# Exploring an antibody interface with ribosomal protein YlxQ

The starting design was an antibody Fv set against a largely helical surface of ribosomal protein YlxQ from an unclassified Candidatus Cloacimonadota. All structures and changes in binding described here were computed, not measured.

Target sequence: MGSEEKYSHIINLMQFARKAGKMVSGTDACLRDLRNNNLKLIIIAEDTSLKTVKRITDARNILESAVPIIRWGTQKELSSALGLPISGIFGIKDGQFAAKVLEYYSN

Starting Fv: VH: EVQLVESGGGLVQPGGSLRLSCAASGFTLKDAIIHWVRQAPGKGLEWVASIIPLVGVTYYADSVKGRFTISADTSKNTAYLQMNSLRAEDTAVYYCARDQPRIVDGNYLAYWGQGTLVTVSS VL: DIQMTQSPSSLSASVGDRVTITCRASQSIDIYLAWYQQKPGKAPKLLIYSASKLQSGVPSRFSGSRSGTDFTLTISSLQPEDFATYYCQQSVIKEPIHITFGQGTKVEIK

Predicted structure:
């Protein structure tokens, strides 16, 4: 599987998750859903500031959450693909979508 | 060219079953969201069901939940609607439609088949 | 559930007329609204998405607008091929997916 095909599949999955109401974006929204045990995957854009990344990782550590975090894409790419304001943090609220993203991410 | 072709409609008695097919061409079904929409004679449009084949998640209108099953066979590039426990009010033309692939802020039905008629009558 | 109420249910117009159809949502749906055209014996055709954006291949005489929960489809100068039934559809992104159409507006030749 080429890197362009892998990229296209992860983007499609995120877009489908948004259209199905299974996507949240933004640091505050992701922190809220993390605290409420509503997240199955957190995607942090690779160009997201260390300060913002730390807010998410600190919260996960304090909550002792097992929610996986991946570093993938850029803020502009992901936000544009989802039709959303610029953000560096995205959450997936559904296990089936999350598992598929992780499957393509690892391969 | 994107095409969707419905088949499998016909006359059936109340309580009977039918399976509708939606054969897709010009795009890969696995990369789409597929909807079924019906229209009773002389009436408006009613959404029935949706599937996201890449993940396998499905959604149903309350009026058909428990009786209808949407599915997809990506190897045949075909979606299906299995209709059980049919009632007279299920009489309609059934369309399959593809969601708009390039617009992510909403579910918009960009491509439609020509429909297949299901008549549920004693 | 979100209800979509169209008005009028039917109208008569002449070629060249400006035609306006409205659709009211029972609660806020932001810009998540589509308009469809359906001719007798044919499948619906997507005209407008995101309240005001033209689908590819749709003539520029069609336009959509929003004021709160009221949405308007306008045909600036009615053509013979525009005599059809028009439906609005709410497209709110939520879980689970739930799609609702308005009851339709029939545009007839005067």

Numbering is sequential along each chain. Antibody residues are marked HC (heavy chain) or LC (light chain), and unmarked residues belong to the target.

CDR-H3 surrounded Lys19, forming a salt bridge through HC Asp99 and hydrogen bonds through HC Gln100, HC Ile103, HC Gly106 and HC Asn107. Hydrophobic side chains from CDR-H1 and CDR-H2 covered Leu13, Phe16, Gln96 and Phe97. CDR-L3 rested against Arg18 and Ala20, while its LC Glu95 paired with Lys22.

## 1. HC Lys30 to Leu and HC Gln100 to Asp

Together, these substitutions raised predicted affinity. HC Leu30 only grazed Phe16, and HC Asp100 kept the backbone hydrogen bond to Lys19. Nearby, HC Asp31 gained a hydrogen bond to Asn12, HC Leu54 met Tyr104, and HC Pro101 settled against Phe16. A more negative antibody may suit this basic site, though neither substitution was tested alone. Both were carried forward.

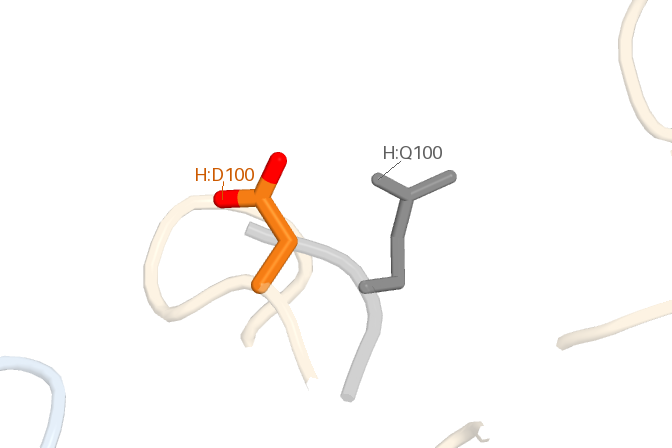
HC Gln100 to Asp, with the old side chain gray and the new one orange; target residues, blue in close-ups, are too distant to appear here. The close-ups each come from a single predicted structure, whose polar contacts are dashed; the description keeps to bonds found in a majority of the models.

## 2. HC Pro101 to Trp and HC Asn107 to Leu

Predicted affinity fell with this pair, and the running best stood. Tryptophan gave up proline's packing against Phe16. Leucine touched Lys19 but could not replace asparagine's hydrogen bond to its backbone, and HC Gly106 and LC Ile93 also lost contacts with Lys19. Either substitution could have been responsible.

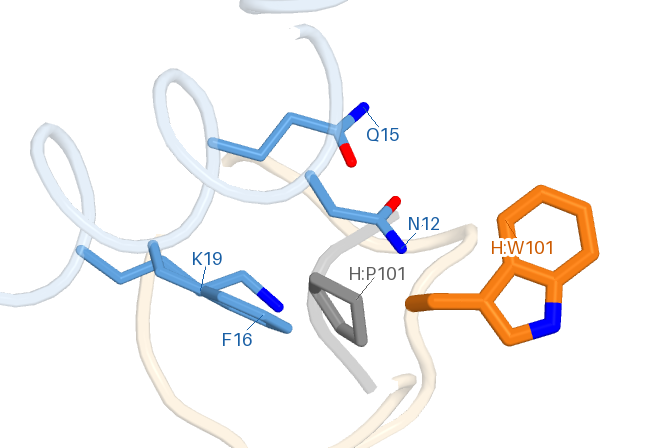
HC Pro101 to Trp, beside target Asn12, Gln15, Phe16 and Lys19.

## 3. HC Ala32 to Ser and HC Leu54 to Met

This variant was computed to be favorable and became the running best. Serine, like alanine, only brushed Phe16. Methionine retained leucine's contacts with Leu13, Phe16 and Tyr104 and added His9. Its longer, flexible side chain plausibly covered the patch better, although a contribution from serine could not be excluded.

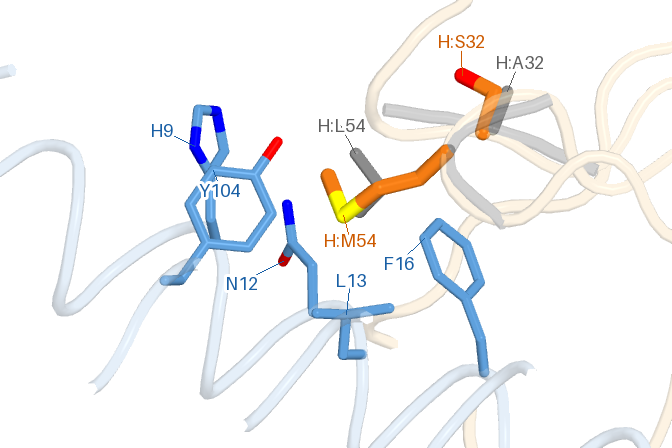
HC Leu54 to Met and HC Ala32 to Ser, with target His9, Asn12, Leu13, Phe16 and Tyr104.

## 4. LC Ile93 to Thr

Threonine left predicted affinity about the same and was not kept. Isoleucine had lain against Arg18 and Lys19, whereas the smaller threonine retained only Lys19. That particular contact with Arg18 apparently added little.

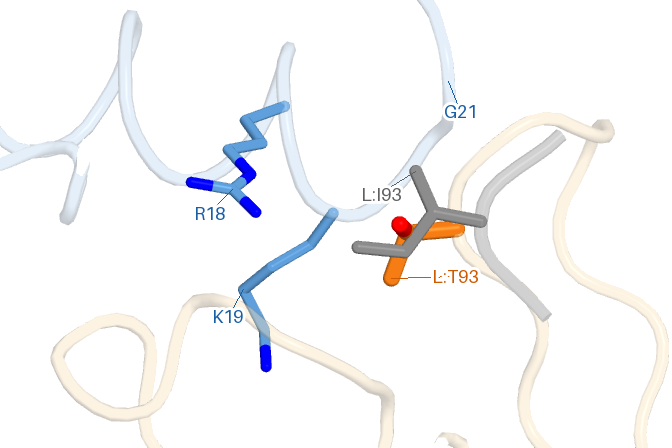
LC Ile93 to Thr, near target Arg18, Lys19 and Gly21.

## 5. HC Ser32 to Gly and HC Asp100 to Ile

The combination was computed to be unfavorable and was dropped. Glycine still skimmed Phe16, but isoleucine lost the backbone hydrogen bond to Lys19, and HC Pro101 no longer packed against Phe16. Side chains can influence where a backbone lies, so either substitution may have shifted CDR-H3.

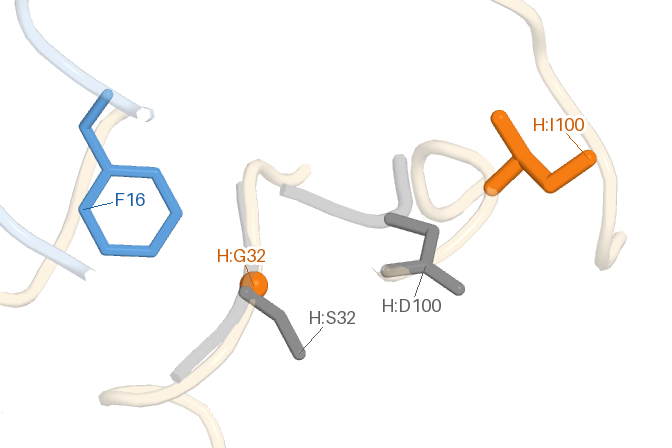
HC Asp100 to Ile and HC Ser32 to Gly, with target Phe16.

## 6. LC Ile97 to Leu

Exchanging these isomers made little difference to predicted affinity, so isoleucine stayed. Its packing against Ala20 gave way to glancing contacts with Lys19 and Ala20, suggesting that a close fit here was not essential.

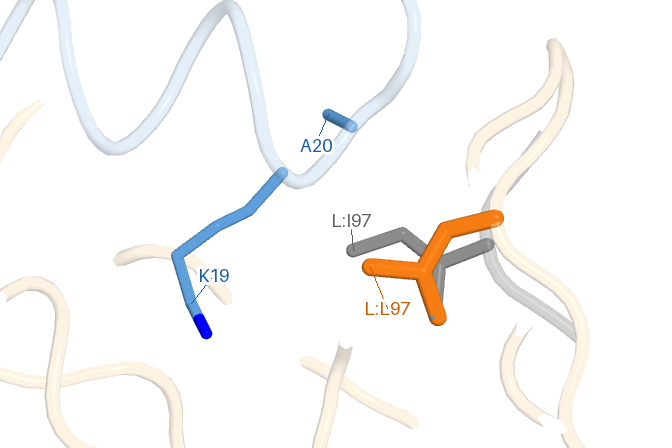
LC Ile97 to Leu, beside target Lys19 and Ala20.

## 7. HC Gly106 to Leu

Predicted affinity fell sharply, and glycine was retained. Leucine preserved this position's backbone hydrogen bond to Lys19, but HC Asp100 lost its own, and HC Val104 stopped packing against Arg18. Glycine's small size and backbone freedom probably allowed a loop shape that leucine disturbed.

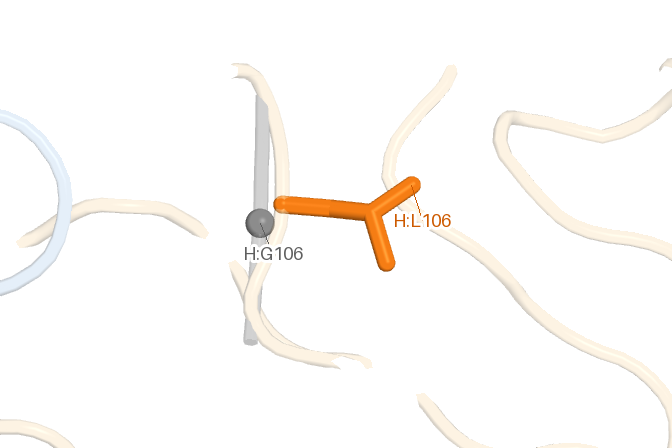
HC Gly106 to Leu, with no target residue near enough to show.

## 8. LC Lys94 to Thr

This substitution was computed to be roughly neutral and was not adopted. Both side chains made only faint contact with Ala20 and Gly21, consistent with a peripheral position.

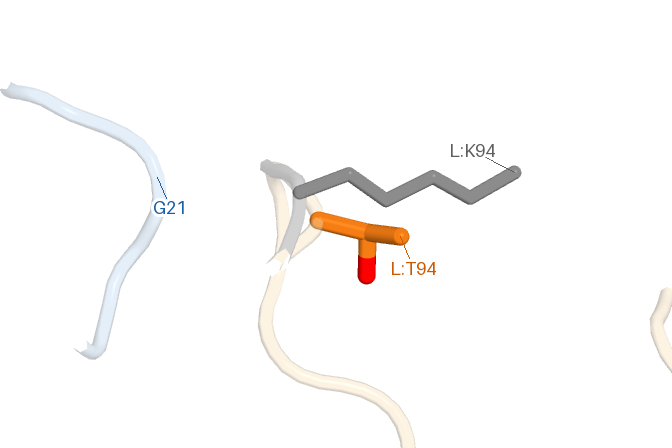
LC Lys94 to Thr, near target Gly21.

## 9. HC Val55 to Gly

Removing this side chain was computed to be strongly unfavorable, so valine remained. It had rested against Gln96 and Phe97, and losing that nonpolar cover was a plausible cause. However, the variant could not be placed reliably on the target, leaving its contacts uncertain.

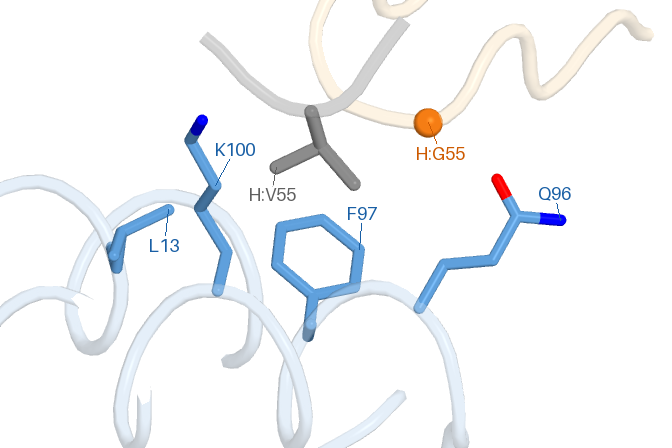
HC Val55 to Gly, with target Leu13, Gln96, Phe97 and Lys100.

## 10. HC Asp31 to Tyr

With tyrosine, predicted affinity fell and the running best was unchanged. Aspartate had by now only light contact with Asn12 and Phe16, whereas tyrosine packed against His9 and hydrogen-bonded to it. These added contacts did not explain the decline.

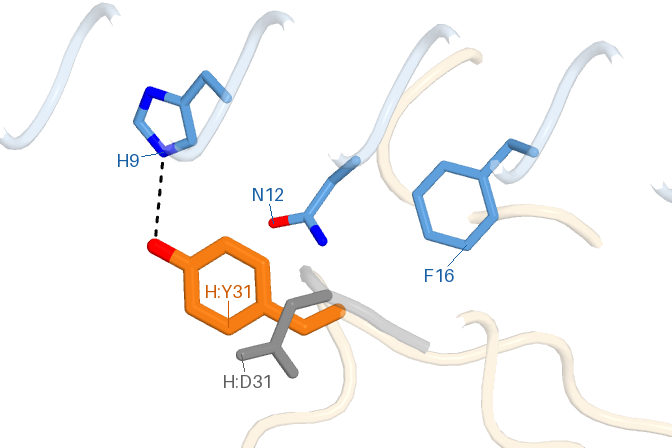
HC Asp31 to Tyr, beside target His9, Asn12 and Phe16.

## 11. HC Arg102 to Gln

Predicted affinity held about level, and arginine stayed. Each side chain merely brushed Gln15, so the positive charge seemed to matter little at this point in CDR-H3.

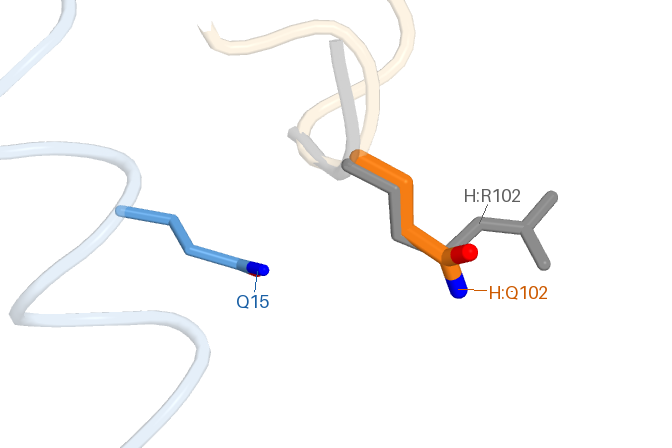
HC Arg102 to Gln, near target Gln15.

## 12. HC Leu30 to Pro and HC Tyr59 to Leu

A large fall in predicted affinity ruled this pair out. The two positions lost only marginal contacts, with His9 and Ala20 respectively. Farther away, HC Val55 gained packing against Lys100, while HC Pro101 lost it against Phe16 and HC Val104 against Arg18. Proline's rigidity or removal of the tyrosine ring may have rearranged the loops.

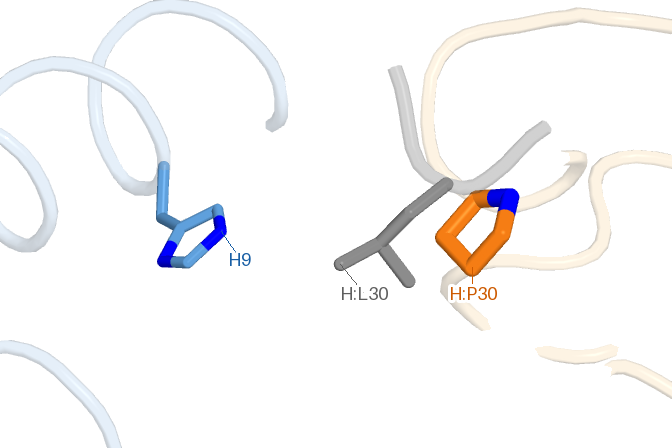
HC Leu30 to Pro, with target His9.

## 13. HC Asp31 to Gln

Predicted affinity rose, and glutamine joined the running best. Where aspartate had hardly reached Asn12 and Phe16, glutamine hydrogen-bonded to Ser8 and Asn12 and packed against His9 and Asn12. Its extra reach and an amide able to donate and accept hydrogen bonds probably suited this polar patch better than short aspartate or bulky tyrosine.

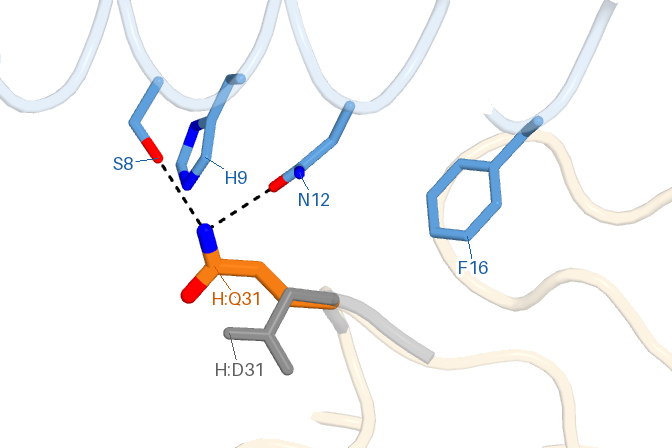
HC Asp31 to Gln, beside target Ser8, His9, Asn12 and Phe16.

## 14. HC Asn107 to Glu and LC Glu95 to Trp

This variant was computed to be highly unfavorable and was discarded. HC Glu107 formed a salt bridge with Lys19 in place of asparagine's packing and hydrogen bond. LC Trp95 gave up the salt bridge to Lys22 and only skimmed Ala20 and Gly21. HC Asp100 also lost its bond to Lys19, HC Pro101 lost its packing against Phe16, and HC Val55 traded Gln96 for Lys100. The cost could not be assigned to either substitution alone.

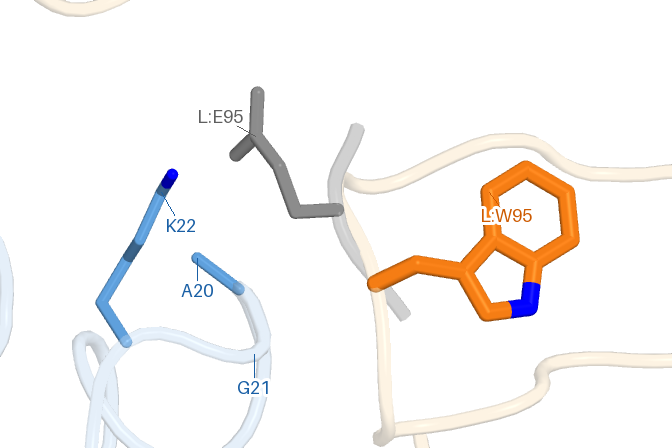
LC Glu95 to Trp, with target Ala20, Gly21 and Lys22.

## 15. HC Ser32 to Leu

Leucine lowered predicted affinity, so serine was kept. Both scarcely touched Phe16, but CDR-H3 lost the HC Asp100 bond to Lys19, along with packing of HC Pro101 against Phe16 and HC Val104 against Arg18. The larger side chain may have crowded that neighboring loop.

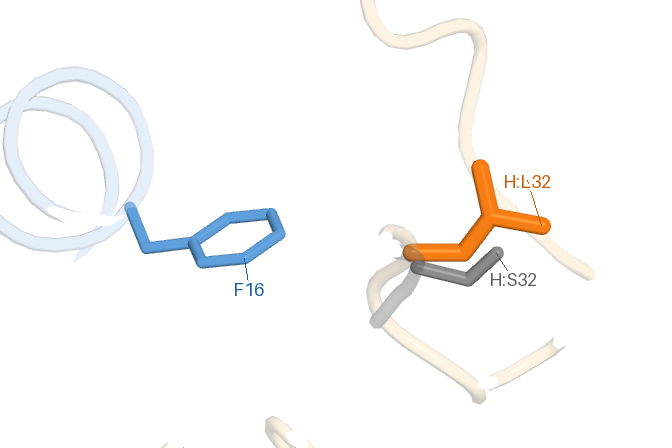
HC Ser32 to Leu, near target Phe16.

## 16. HC Asn107 to His

Predicted affinity fell steeply, and asparagine remained. Histidine reproduced both the packing against Lys19 and the hydrogen bond to its backbone, yet HC Asp100 lost its bond to Lys19. The ring may have strained the loop, though the contacts only partly explained so large an effect.

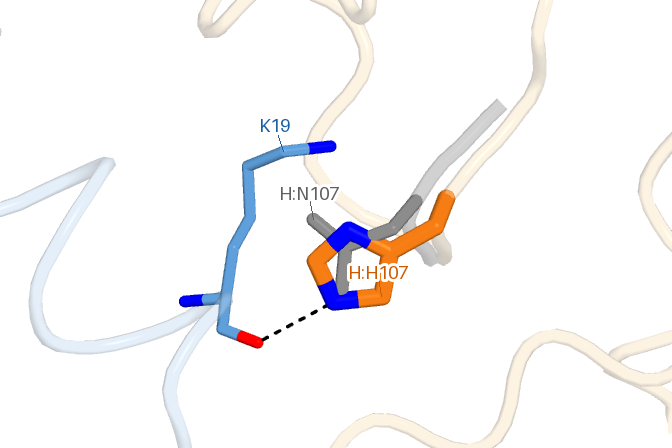
HC Asn107 to His, beside target Lys19.

## The final design and what the predictions favor

Variant 13 was the best overall, with a confidently modelled interface and predicted affinity far above the start. It carried HC Lys30 to Leu, HC Asp31 to Gln, HC Ala32 to Ser, HC Leu54 to Met and HC Gln100 to Asp.

Final Fv: VH: EVQLVESGGGLVQPGGSLRLSCAASGFTLLQSIIHWVRQAPGKGLEWVASIIPMVGVTYYADSVKGRFTISADTSKNTAYLQMNSLRAEDTAVYYCARDDPRIVDGNYLAYWGQGTLVTVSS VL: DIQMTQSPSSLSASVGDRVTITCRASQSIDIYLAWYQQKPGKAPKLLIYSASKLQSGVPSRFSGSRSGTDFTLTISSLQPEDFATYYCQQSVIKEPIHITFGQGTKVEIK

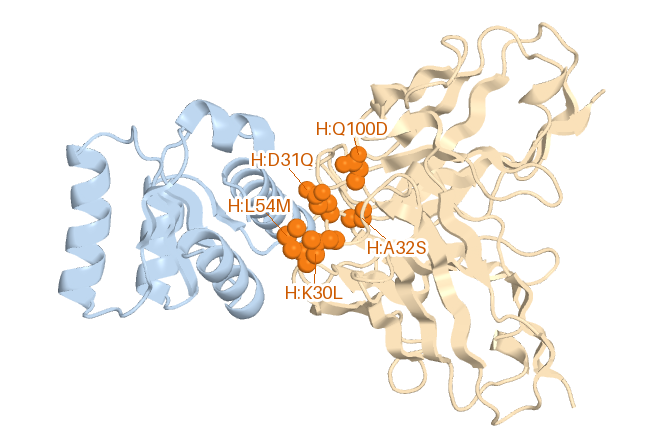
The final complex, with the target pale blue, the antibody pale orange and the substituted side chains as orange spheres.

The predictions favored a CDR-H3 fitted closely around Lys19, with an acidic side chain at HC 99, glycine at HC 106 and asparagine at HC 107. HC Asp100 supplied a backbone hydrogen bond, HC Pro101 and HC Val104 packed alongside, and LC Glu95 matched the charge of Lys22.

Around Phe16 and Phe97, the favored design placed hydrophobic side chains at HC 33, 52, 54, 55 and 57. The polar patch at Ser8 and Asn12 preferred glutamine at HC 31, with a small serine next door at HC 32. LC 93, LC 94, LC 97 and HC 102 tolerated the substitutions tried without benefiting.

The predictions argued against stripping the side chain from HC 55, placing tyrosine at HC 31, or adding bulk at HC 32, 106 or 107. At those last three positions, a substitution could preserve its own contacts yet loosen the modelled hold on Lys19.